# Designing a minibinder for a clostridial DNA alkylation repair enzyme

Target, a DNA alkylation repair enzyme from Clostridia: MKLDIRQKLFAAADPKYKAFHKKLIPDVQEDKIIGVRIPQLRKLGKKLESDDFAWDYYEEVMLHGFYIGYKKMEYSERLSLLDGFVPRIDNWAVCDCVCASLKFIEKKRTEFLQYLKKYMDSEKEYELRFAAVILMDYYLTDDYIDFSLNWLKSVKSEYYYVQMAVAWALCTAFTKYQDKVMPVLESKTLPKDVQNRTISKIRDSFRVDRNTKEYLKTLRA

Starting binder: MITDEEIFKAFDKGFKKILKKMKKRIKKNGVKSIDIDFDELTKEEYEALVDYYRDFLRELDELADR

Backbone model:
């Protein structure tokens, strides 16, 4: 390769952005962050012709995820690549940005849900977050909302980034399916931190009316 | 139809907008400037900053998919 992916990443580095972004992904060691802005990573990811490059930097892990999301390939090959990728997720930004790129799921919801179950059963923080974010992105629909809510309310993980993802997913579900999510919150069966984070996220949303936000304040655990 | 230059401009504008919202929220809780000292943020303020940044990244995803 005349110019490798790592050389392109270092050429695009922004030290000021790195100093800011590193504080928001504290699980990644600073020496594994080059400092490339996420729009530039997505642009590069859409142009990748192969996945033959390293996994050492946070940006390289994200590019591997974007390759899986954007490159046209057979469904079975895509799942094989996800098997190598999902266990390597080590921060929320890689998880969430790559999940958004996995648009192929929109035409494969039934099949992909069977694949997703191994991550829904995982005890690893970012594998479990991956499952929660995938449900939020692709399974808050009429056919799947009941399944998604049943699983989300069943998550008992104490991992910080899992609880934040579950709360985020429940907030997103609330804006589309308020009548299905409100009983979950009223029951107070969610873990305390998930209940309170969900309410806080909904109250920060501009999609929810003010009277509902005031009522939700009374439901904090 | 959206060029790379337009995406990068939207990122910079949205980023500045999010930081301005954080200034108001942080100022309400005692922090006075956009030069955020992360060591001085409460847990709630830090979580709010992460939420705003994550939401911004998702807005960029929607622009990039156009």
């Amino acid at each position: 390769m005349k110019l490798d992916i790592r050389q392109k990443l270092f050429a695009a580095a922004d030290p000021k952005y790195k100093a800011f972004h590193k504080k928001l992904i504290p699980d990644v060691q600073e020496d594994k962050i080059i400092g490339v802005r996420i729009p530039q990573l997505r642009k590069l990811g859409k142009k990748l012709e192969s996945d033959d490059f390293a996994w050492d930097y946070y940006e390289e892990v994200m590019l591997h995820g974007f390759y899986i999301g954007y490159k046209k390939m057979e469904y079975s090959e895509r799942l094989s690549l996800l098997d190598g990728f999902v266990p390597r997720i080590d921060n929320w930004a890689v998880c969430d940005c790559v999940c958004a790129s996995l648009k192929f799921i929109e035409k494969k919801r039934t099949e992909f849900l069977q694949y997703l179950k191994k991550y829904m059963d995982s005890e690893k923080e970012y594998e479990l977050r991956f499952a929660a974010v995938i449900l939020m992105d692709y399974y808050l629909t009429d056919d799947y909302i009941d399944f998604s809510l049943n699983w989300l309310k069943s998550v008992k993980s104490e991992y910080y980034y899992v609880q934040m993802a579950v709360a985020w997913a429940l907030c997103t579900a609330f804006t589309k399916y308020q009548d299905k999510v409100m009983p979950v919150l009223e029951s107070k069966t969610l873990p305390k931190d998930v209940q309170n984070r969900t309410i806080s996220k909904i109250r920060d949303s501009f999609r929810v009316d003010r009277n509902t936000k005031e009522y939700l304040k009374t439901l904090r655990a | 139809m959206i060029t790379d230059e337009e995406i990068f401009k939207a990122f910079d504008k949205g980023f500045k907008k999010i930081l301005k919202k954080m200034k108001k929220r942080i100022k309400k809780n005692g922090v006075k400037s956009i030069d955020i000292d992360f060591d001085e943020l409460t847990k709630e303020e830090y979580e709010a900053l992460v939420d705003y940044y994550r939401d911004f990244l998702r807005e960029l995803d929607e622009l990039a998919d156009r």

None of these binders has been made or tested; all structures and binding effects are predictions.

## Design 1: p.Tyr53Arg/p.Arg54Tyr

If p.Tyr53Arg/p.Arg54Tyr goes into the starting binder, is the predicted complex more or less stable?

Result: Less stable, with no reliable pose. In binder helix 3, Tyr53 originally hydrogen-bonds to target Tyr17 and His21 and packs against Phe20, His21, Leu24 and Trp92, while Arg54 lies against target Trp92 and Trp168. The swap probably mismatches these largely aromatic surfaces. The starting binder stays.

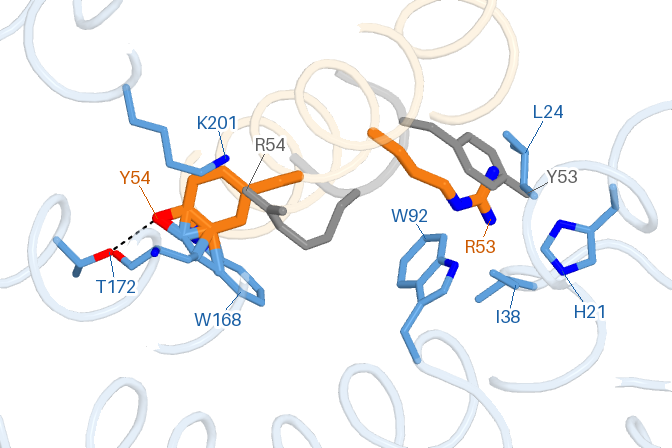
Binder p.Tyr53Arg/p.Arg54Tyr near target His21, Trp92 and Trp168, with old side chains gray, new ones orange and target residues blue. Dashes in these pictures mark polar contacts in a single prediction; the text counts only contacts that most of the models share.

## Design 2: p.Glu47Lys/p.Val50Ile

What does p.Glu47Lys/p.Val50Ile do to predicted affinity?

Result: Lowers it, leaving the pose uncertain. Binder Glu47 starts with a hydrogen bond to target Tyr160 and a salt bridge to Arg197, which lysine could repel. The effect of enlarging binder Val50, against target Trp92, cannot be separated out. Both replacements are dropped.

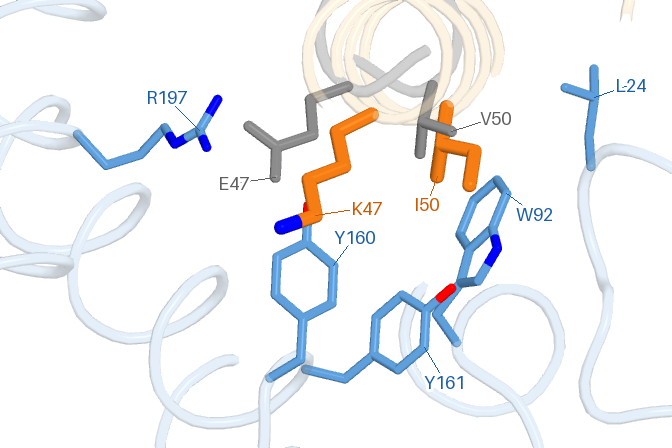
Binder p.Glu47Lys/p.Val50Ile near target Trp92, Tyr160 and Arg197.

## Design 3: p.Phe38Thr/p.Arg54Met

What happens to predicted affinity when p.Phe38Thr/p.Arg54Met is introduced?

Result: Affinity falls, and no dependable pose emerges. Phe38, in binder helix 2, covers target Phe20, Lys23 and Leu24, a patch threonine is probably too small to span. Methionine removes binder Arg54's charge from near target Arg129 and Lys201, but the pair still loses.

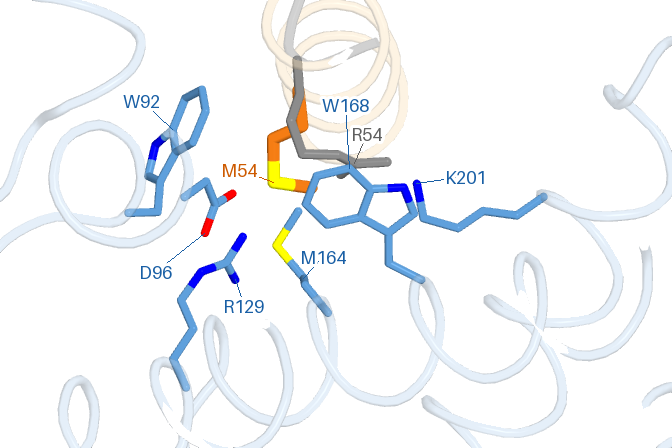
Binder p.Arg54Met near target Trp92, Arg129, Trp168 and Lys201.

## Design 4: p.Tyr53Asp

Summarise the predicted binding consequence of p.Tyr53Asp.

Result: Reduced binding, without a trustworthy pose. This lone replacement shows that binder Tyr53 matters. Short, charged aspartate presumably cannot replace a ring resting against target Phe20, His21, Leu24 and Trp92. Tyrosine stays.

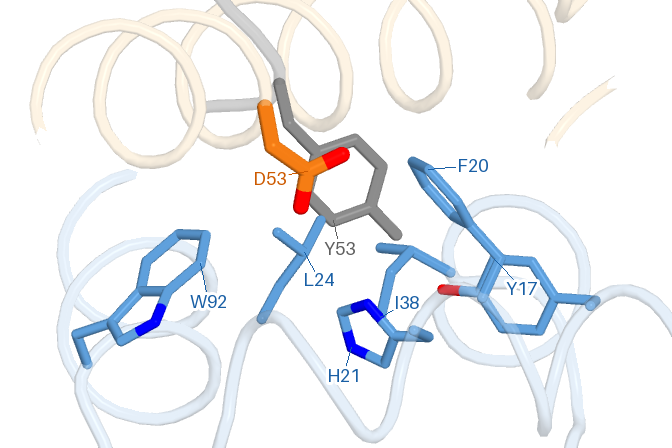
Binder p.Tyr53Asp near target Phe20, His21, Leu24 and Trp92.

## Design 5: p.Asp4Asn/p.Leu57Gln

With p.Asp4Asn/p.Leu57Gln, is the modelled complex more or less stable?

Result: Less stable, with the binder's placement unresolved. Asparagine removes the charge that pairs Asp4, in binder helix 1, with target Lys43. Glutamine puts a polar group where binder Leu57 meets hydrophobic target Ile38 and Trp92. Either could hurt, and neither is kept.

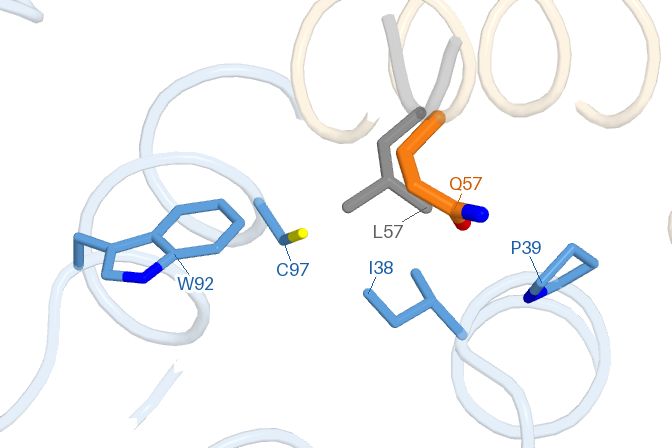
Binder p.Leu57Gln near target Ile38 and Trp92.

## Design 6: p.Phe38Ser/p.Arg58Trp

What does p.Phe38Ser/p.Arg58Trp do to computed affinity?

Result: Lowers it, and the pose is unreliable. Binder position 38 again loses its ring. Binder Arg58 forms a salt bridge with target Asp137 and a hydrogen bond to the Asp96 backbone, a combination tryptophan cannot reproduce. The starting binder remains the best design so far.

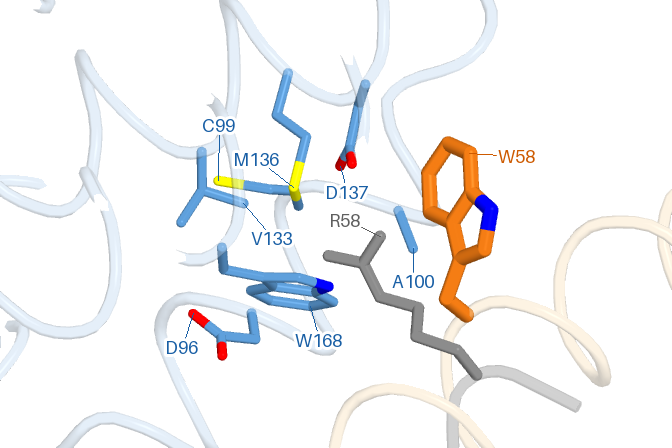
Binder p.Arg58Trp near target Asp96, Asp137 and Trp168.

## Design 7: p.Phe8Asp/p.Asp51Glu

What happens to modelled affinity with p.Phe8Asp/p.Asp51Glu?

Result: Affinity rises sharply. Binder position 8 trades packing on target Pro39 and Gln40 for a salt bridge to Lys43, displacing binder Asp4's. The longer binder Glu51 keeps the bridge to target Lys201 and reaches Met164. Binder helix 1 also gains packing on target Tyr17, Phe20 and Pro39. Credit cannot be divided, and both replacements carry forward.

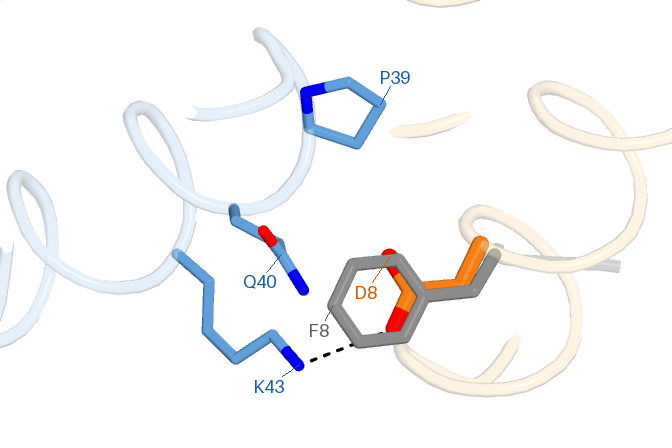
Binder p.Phe8Asp near target Pro39, Gln40 and Lys43.

## Design 8: p.Phe11Tyr/p.Glu51Arg

Summarise the expected binding consequence of p.Phe11Tyr/p.Glu51Arg.

Result: Greatly reduced binding, with no credible pose. Tyrosine adds a hydroxyl where binder Phe11 contacts target Tyr17, Arg37 and Pro39. Arginine reverses the charge of binder Glu51, plausibly turning attraction to target Lys201 into repulsion. Both are discarded.

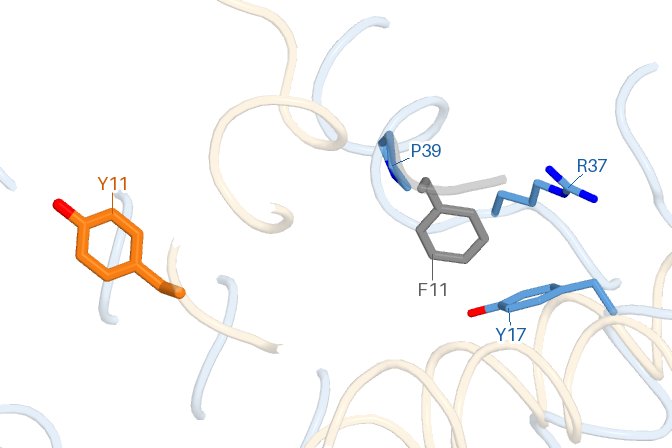
Binder p.Phe11Tyr, laid onto the earlier design's pose, near target Tyr17, Arg37 and Pro39.

## Design 9: p.Val50Tyr

If p.Val50Tyr goes into the best design so far, is the predicted complex more or less stable?

Result: More stable. Binder Val50 packs only against target Trp92, whereas tyrosine also reaches Tyr161 and Met164 and hydrogen-bonds to Arg129. It seems to fill unused space while satisfying its hydroxyl. Meanwhile, target Lys43's salt bridge returns from binder Asp8 to Asp4. Tyr50 is kept.

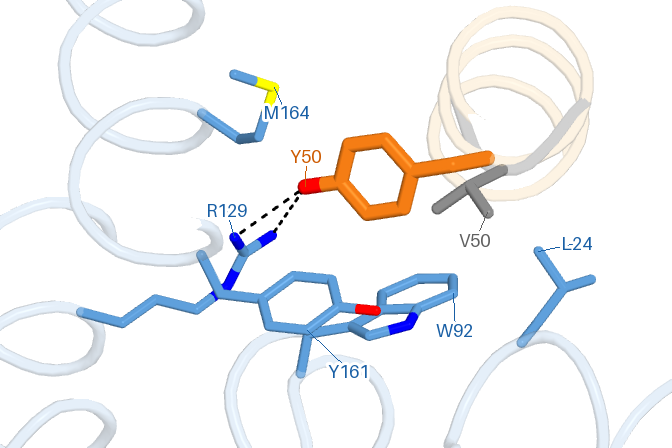
Binder p.Val50Tyr near target Trp92, Arg129, Tyr161 and Met164.

## Design 10: p.Leu60Phe/p.Ala64Pro

What does p.Leu60Phe/p.Ala64Pro do to predicted affinity?

Result: Lowers it greatly. Binder Phe60 packs against target Pro39, which leucine only grazes. However, binder Pro64 loses alanine's backbone hydrogen bond to target Lys46, and binder Asp65 loses its salt bridge to that lysine. Proline may distort the end of helix 3. The pair is dropped.

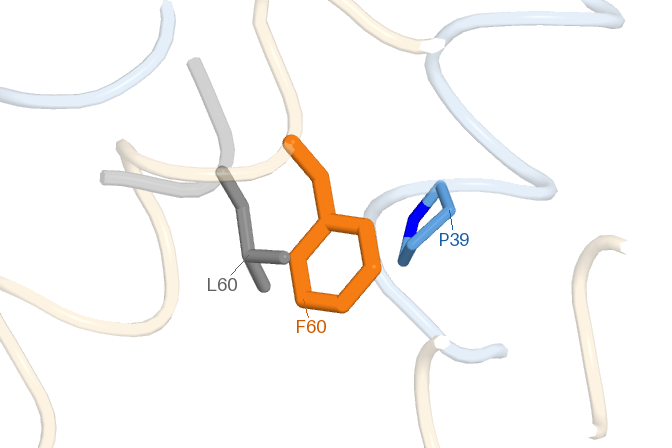
Binder p.Leu60Phe beside target Pro39.

## Design 11: p.Asp39Thr/p.Arg54Tyr

What happens to computed affinity with p.Asp39Thr/p.Arg54Tyr?

Result: Affinity falls steeply. Binder position 39 exchanges its salt bridge with target Lys23 for a backbone hydrogen bond. Binder Tyr54 retains target Trp92 and Trp168 and adds Asp96, but binder Phe38 loses its packing on target Lys23. Losses around that lysine may contribute. Neither replacement stays.

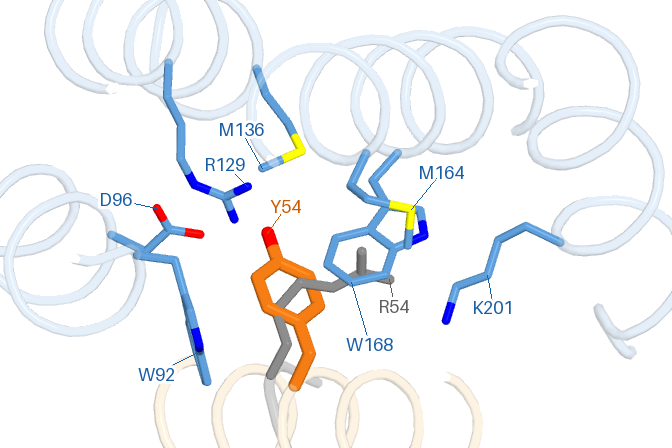
Binder p.Arg54Tyr near target Trp92, Asp96 and Trp168.

## Design 12: p.Glu47Asp/p.Leu57Phe

Summarise the predicted binding consequence of p.Glu47Asp/p.Leu57Phe.

Result: Enhanced binding. Binder Phe57 keeps leucine's contacts with target Ile38 and Trp92 and adds His21 and Ala93, suggesting a better-filled pocket. The shorter binder Asp47 gives up the salt bridge to target Arg197 but hydrogen-bonds to Tyr160. Either may drive the gain, and both carry forward.

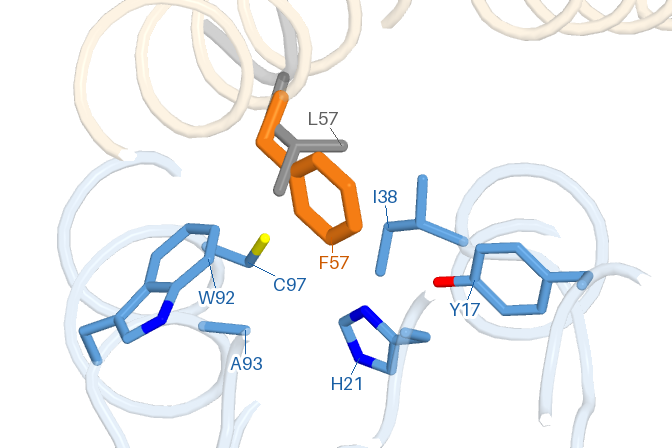
Binder p.Leu57Phe near target His21, Ile38, Trp92 and Ala93.

## Design 13: p.Lys21Arg

With p.Lys21Arg, is the modelled complex more or less stable?

Result: Much less stable. Neither residue at this position in binder helix 1 touches the target consistently. Elsewhere, binder Lys43 approaches the like-charged target Arg197, but the contacts do not explain so large a loss. Lys21 stays.

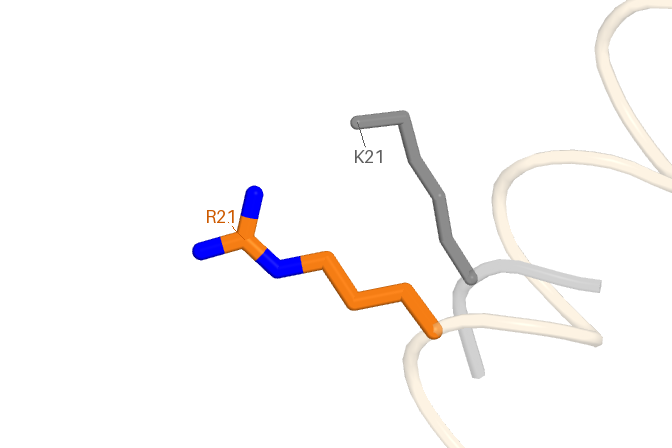
Binder p.Lys21Arg, with the old binder laid onto the new pose and no target residue close enough to draw.

## Design 14: p.Leu41Met/p.Leu60Ile

What does p.Leu41Met/p.Leu60Ile do to expected affinity?

Result: Raises it. Binder loop position 41 has no lasting target contact before or after, and Ile60 only brushes target Pro39 and Arg42. The benefit may be indirect, since binder Ile34 now packs against target Phe20 and binder Asp35 pairs with target Lys23. This becomes the best design so far.

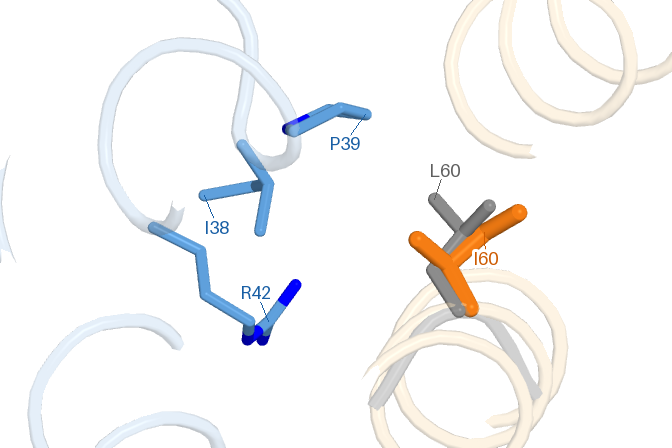
Binder p.Leu60Ile near target Ile38, Pro39 and Arg42.

## Design 15: p.Tyr46Phe/p.Arg54Gln

What happens to predicted affinity with p.Tyr46Phe/p.Arg54Gln?

Result: Affinity falls sharply. Binder Phe46 still contacts target Leu24 and Tyr160 but lacks the hydroxyl that bonds to Tyr161. Binder Gln54 keeps target Trp168 but loses Trp92. These losses apparently outweigh any relief from repulsion by target Lys201, and both replacements are dropped.

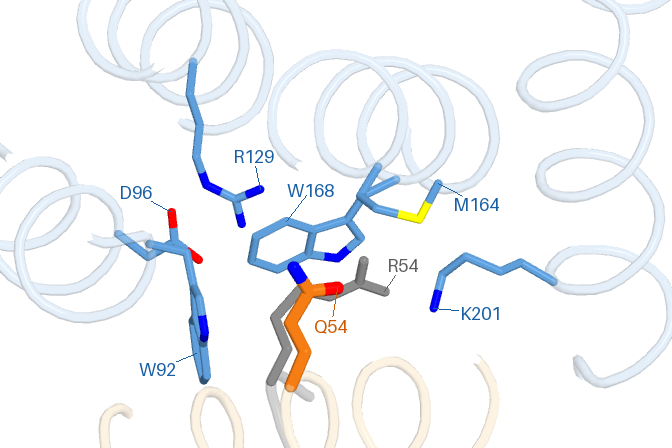
Binder p.Arg54Gln near target Trp92, Trp168 and Lys201.

## Design 16: p.Tyr46Phe/p.Tyr53Glu

Summarise the computed binding consequence of p.Tyr46Phe/p.Tyr53Glu.

Result: Reduced binding. Binder Phe46 reaches target Pro26 but again forfeits the bond to Tyr161. Binder Glu53 preserves the hydrogen bond to target His21 yet loses Phe20, and its charge probably suits the neighbouring Leu24 and Trp92 poorly. Both tyrosines stay.

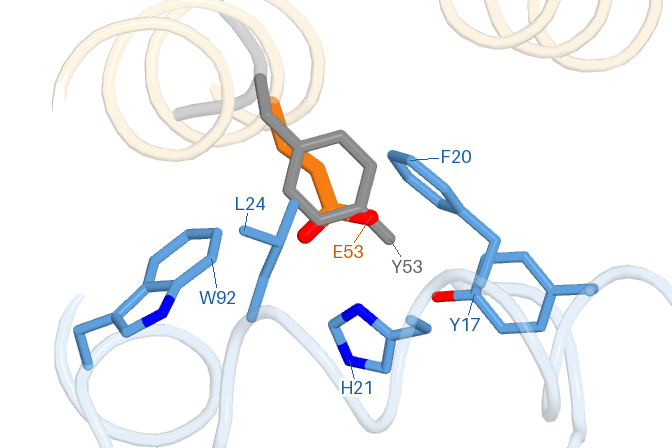
Binder p.Tyr53Glu near target Phe20, His21, Leu24 and Trp92.

## Design 17: p.Lys21Arg/p.Arg54Gln

With p.Lys21Arg/p.Arg54Gln, is the predicted complex more or less stable?

Result: Less stable. Binder Gln54 gains a hydrogen bond to target Arg129 but again loses Trp92. Binder Arg21 makes no steady contact, yet it hurts on its own in design 13, so glutamine cannot be singled out. Neither is kept.

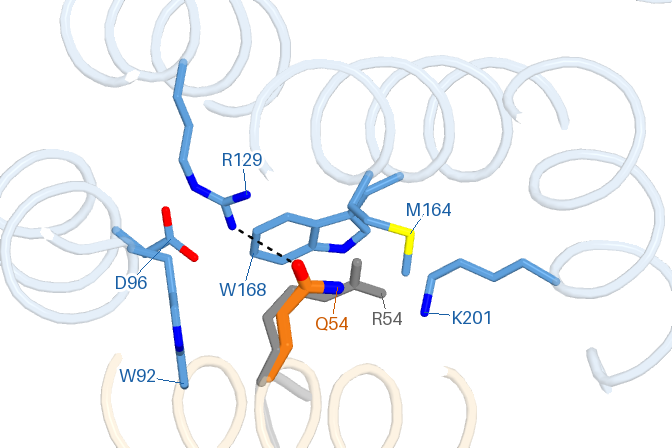
Binder p.Arg54Gln near target Trp92, Arg129 and Trp168.

## Design 18: p.Leu49Thr/p.Phe57Trp

What does p.Leu49Thr/p.Phe57Trp do to modelled affinity?

Result: Lowers it. Binder Trp57 keeps phenylalanine's contacts and adds target Tyr17 and Cys97, while binder Thr49 loses leucine's faint touch on target Leu24. The contacts leave the loss unexplained, though tryptophan may crowd the pocket or threonine may weaken the helix. Both are dropped.

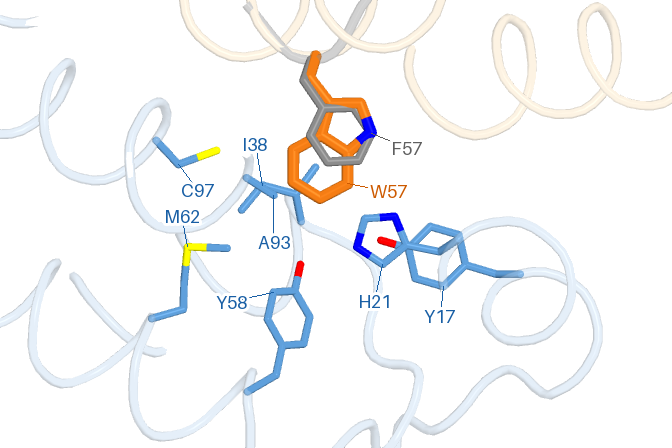
Binder p.Phe57Trp near target Tyr17, His21, Ile38 and Cys97.

## The best design overall

Design 14 is the best, predicted to bind far better than the start, with a confidently modelled interface. It carries p.Phe8Asp/p.Leu41Met/p.Glu47Asp/p.Val50Tyr/p.Asp51Glu/p.Leu57Phe/p.Leu60Ile.

Final binder: MITDEEIDKAFDKGFKKILKKMKKRIKKNGVKSIDIDFDEMTKEEYDALYEYYRDFFREIDELADR

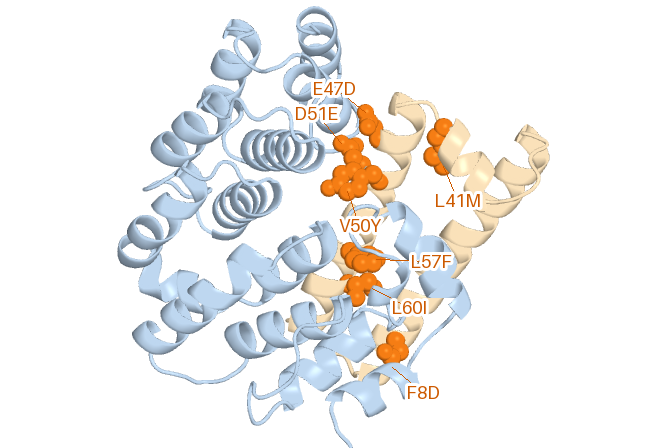
The final complex, with the target pale blue, the binder pale orange and side chains that differ from the start as orange spheres.

## What this target wants from a binder

The predictions favor aromatic side chains on binder helix 3 surrounding target Trp92. The clearest evidence, from single replacements, supports tyrosines at 50 and 53, which combine broad packing with hydrogen bonds to target Arg129 and His21 respectively. Paired replacements also support binder Tyr46, Phe57, Arg54 and Arg58, along with Phe38 over target Phe20 and Leu24.

Around this core, the models favor acids facing the target's positive charges: binder Asp8 pairs with target Lys43, and binder Glu51 ends up paired with target Arg197. Binder Asp47 hydrogen-bonds to target Tyr160.

The predictions disfavor charged residues at binder position 53 and arginine at 21. Less certainly, because they come paired with other replacements, they disfavor positive charges at 47 or 51, small polar residues at 38, glutamine or tryptophan at 57, and proline at 64. Extra contacts alone do not guarantee better predicted binding.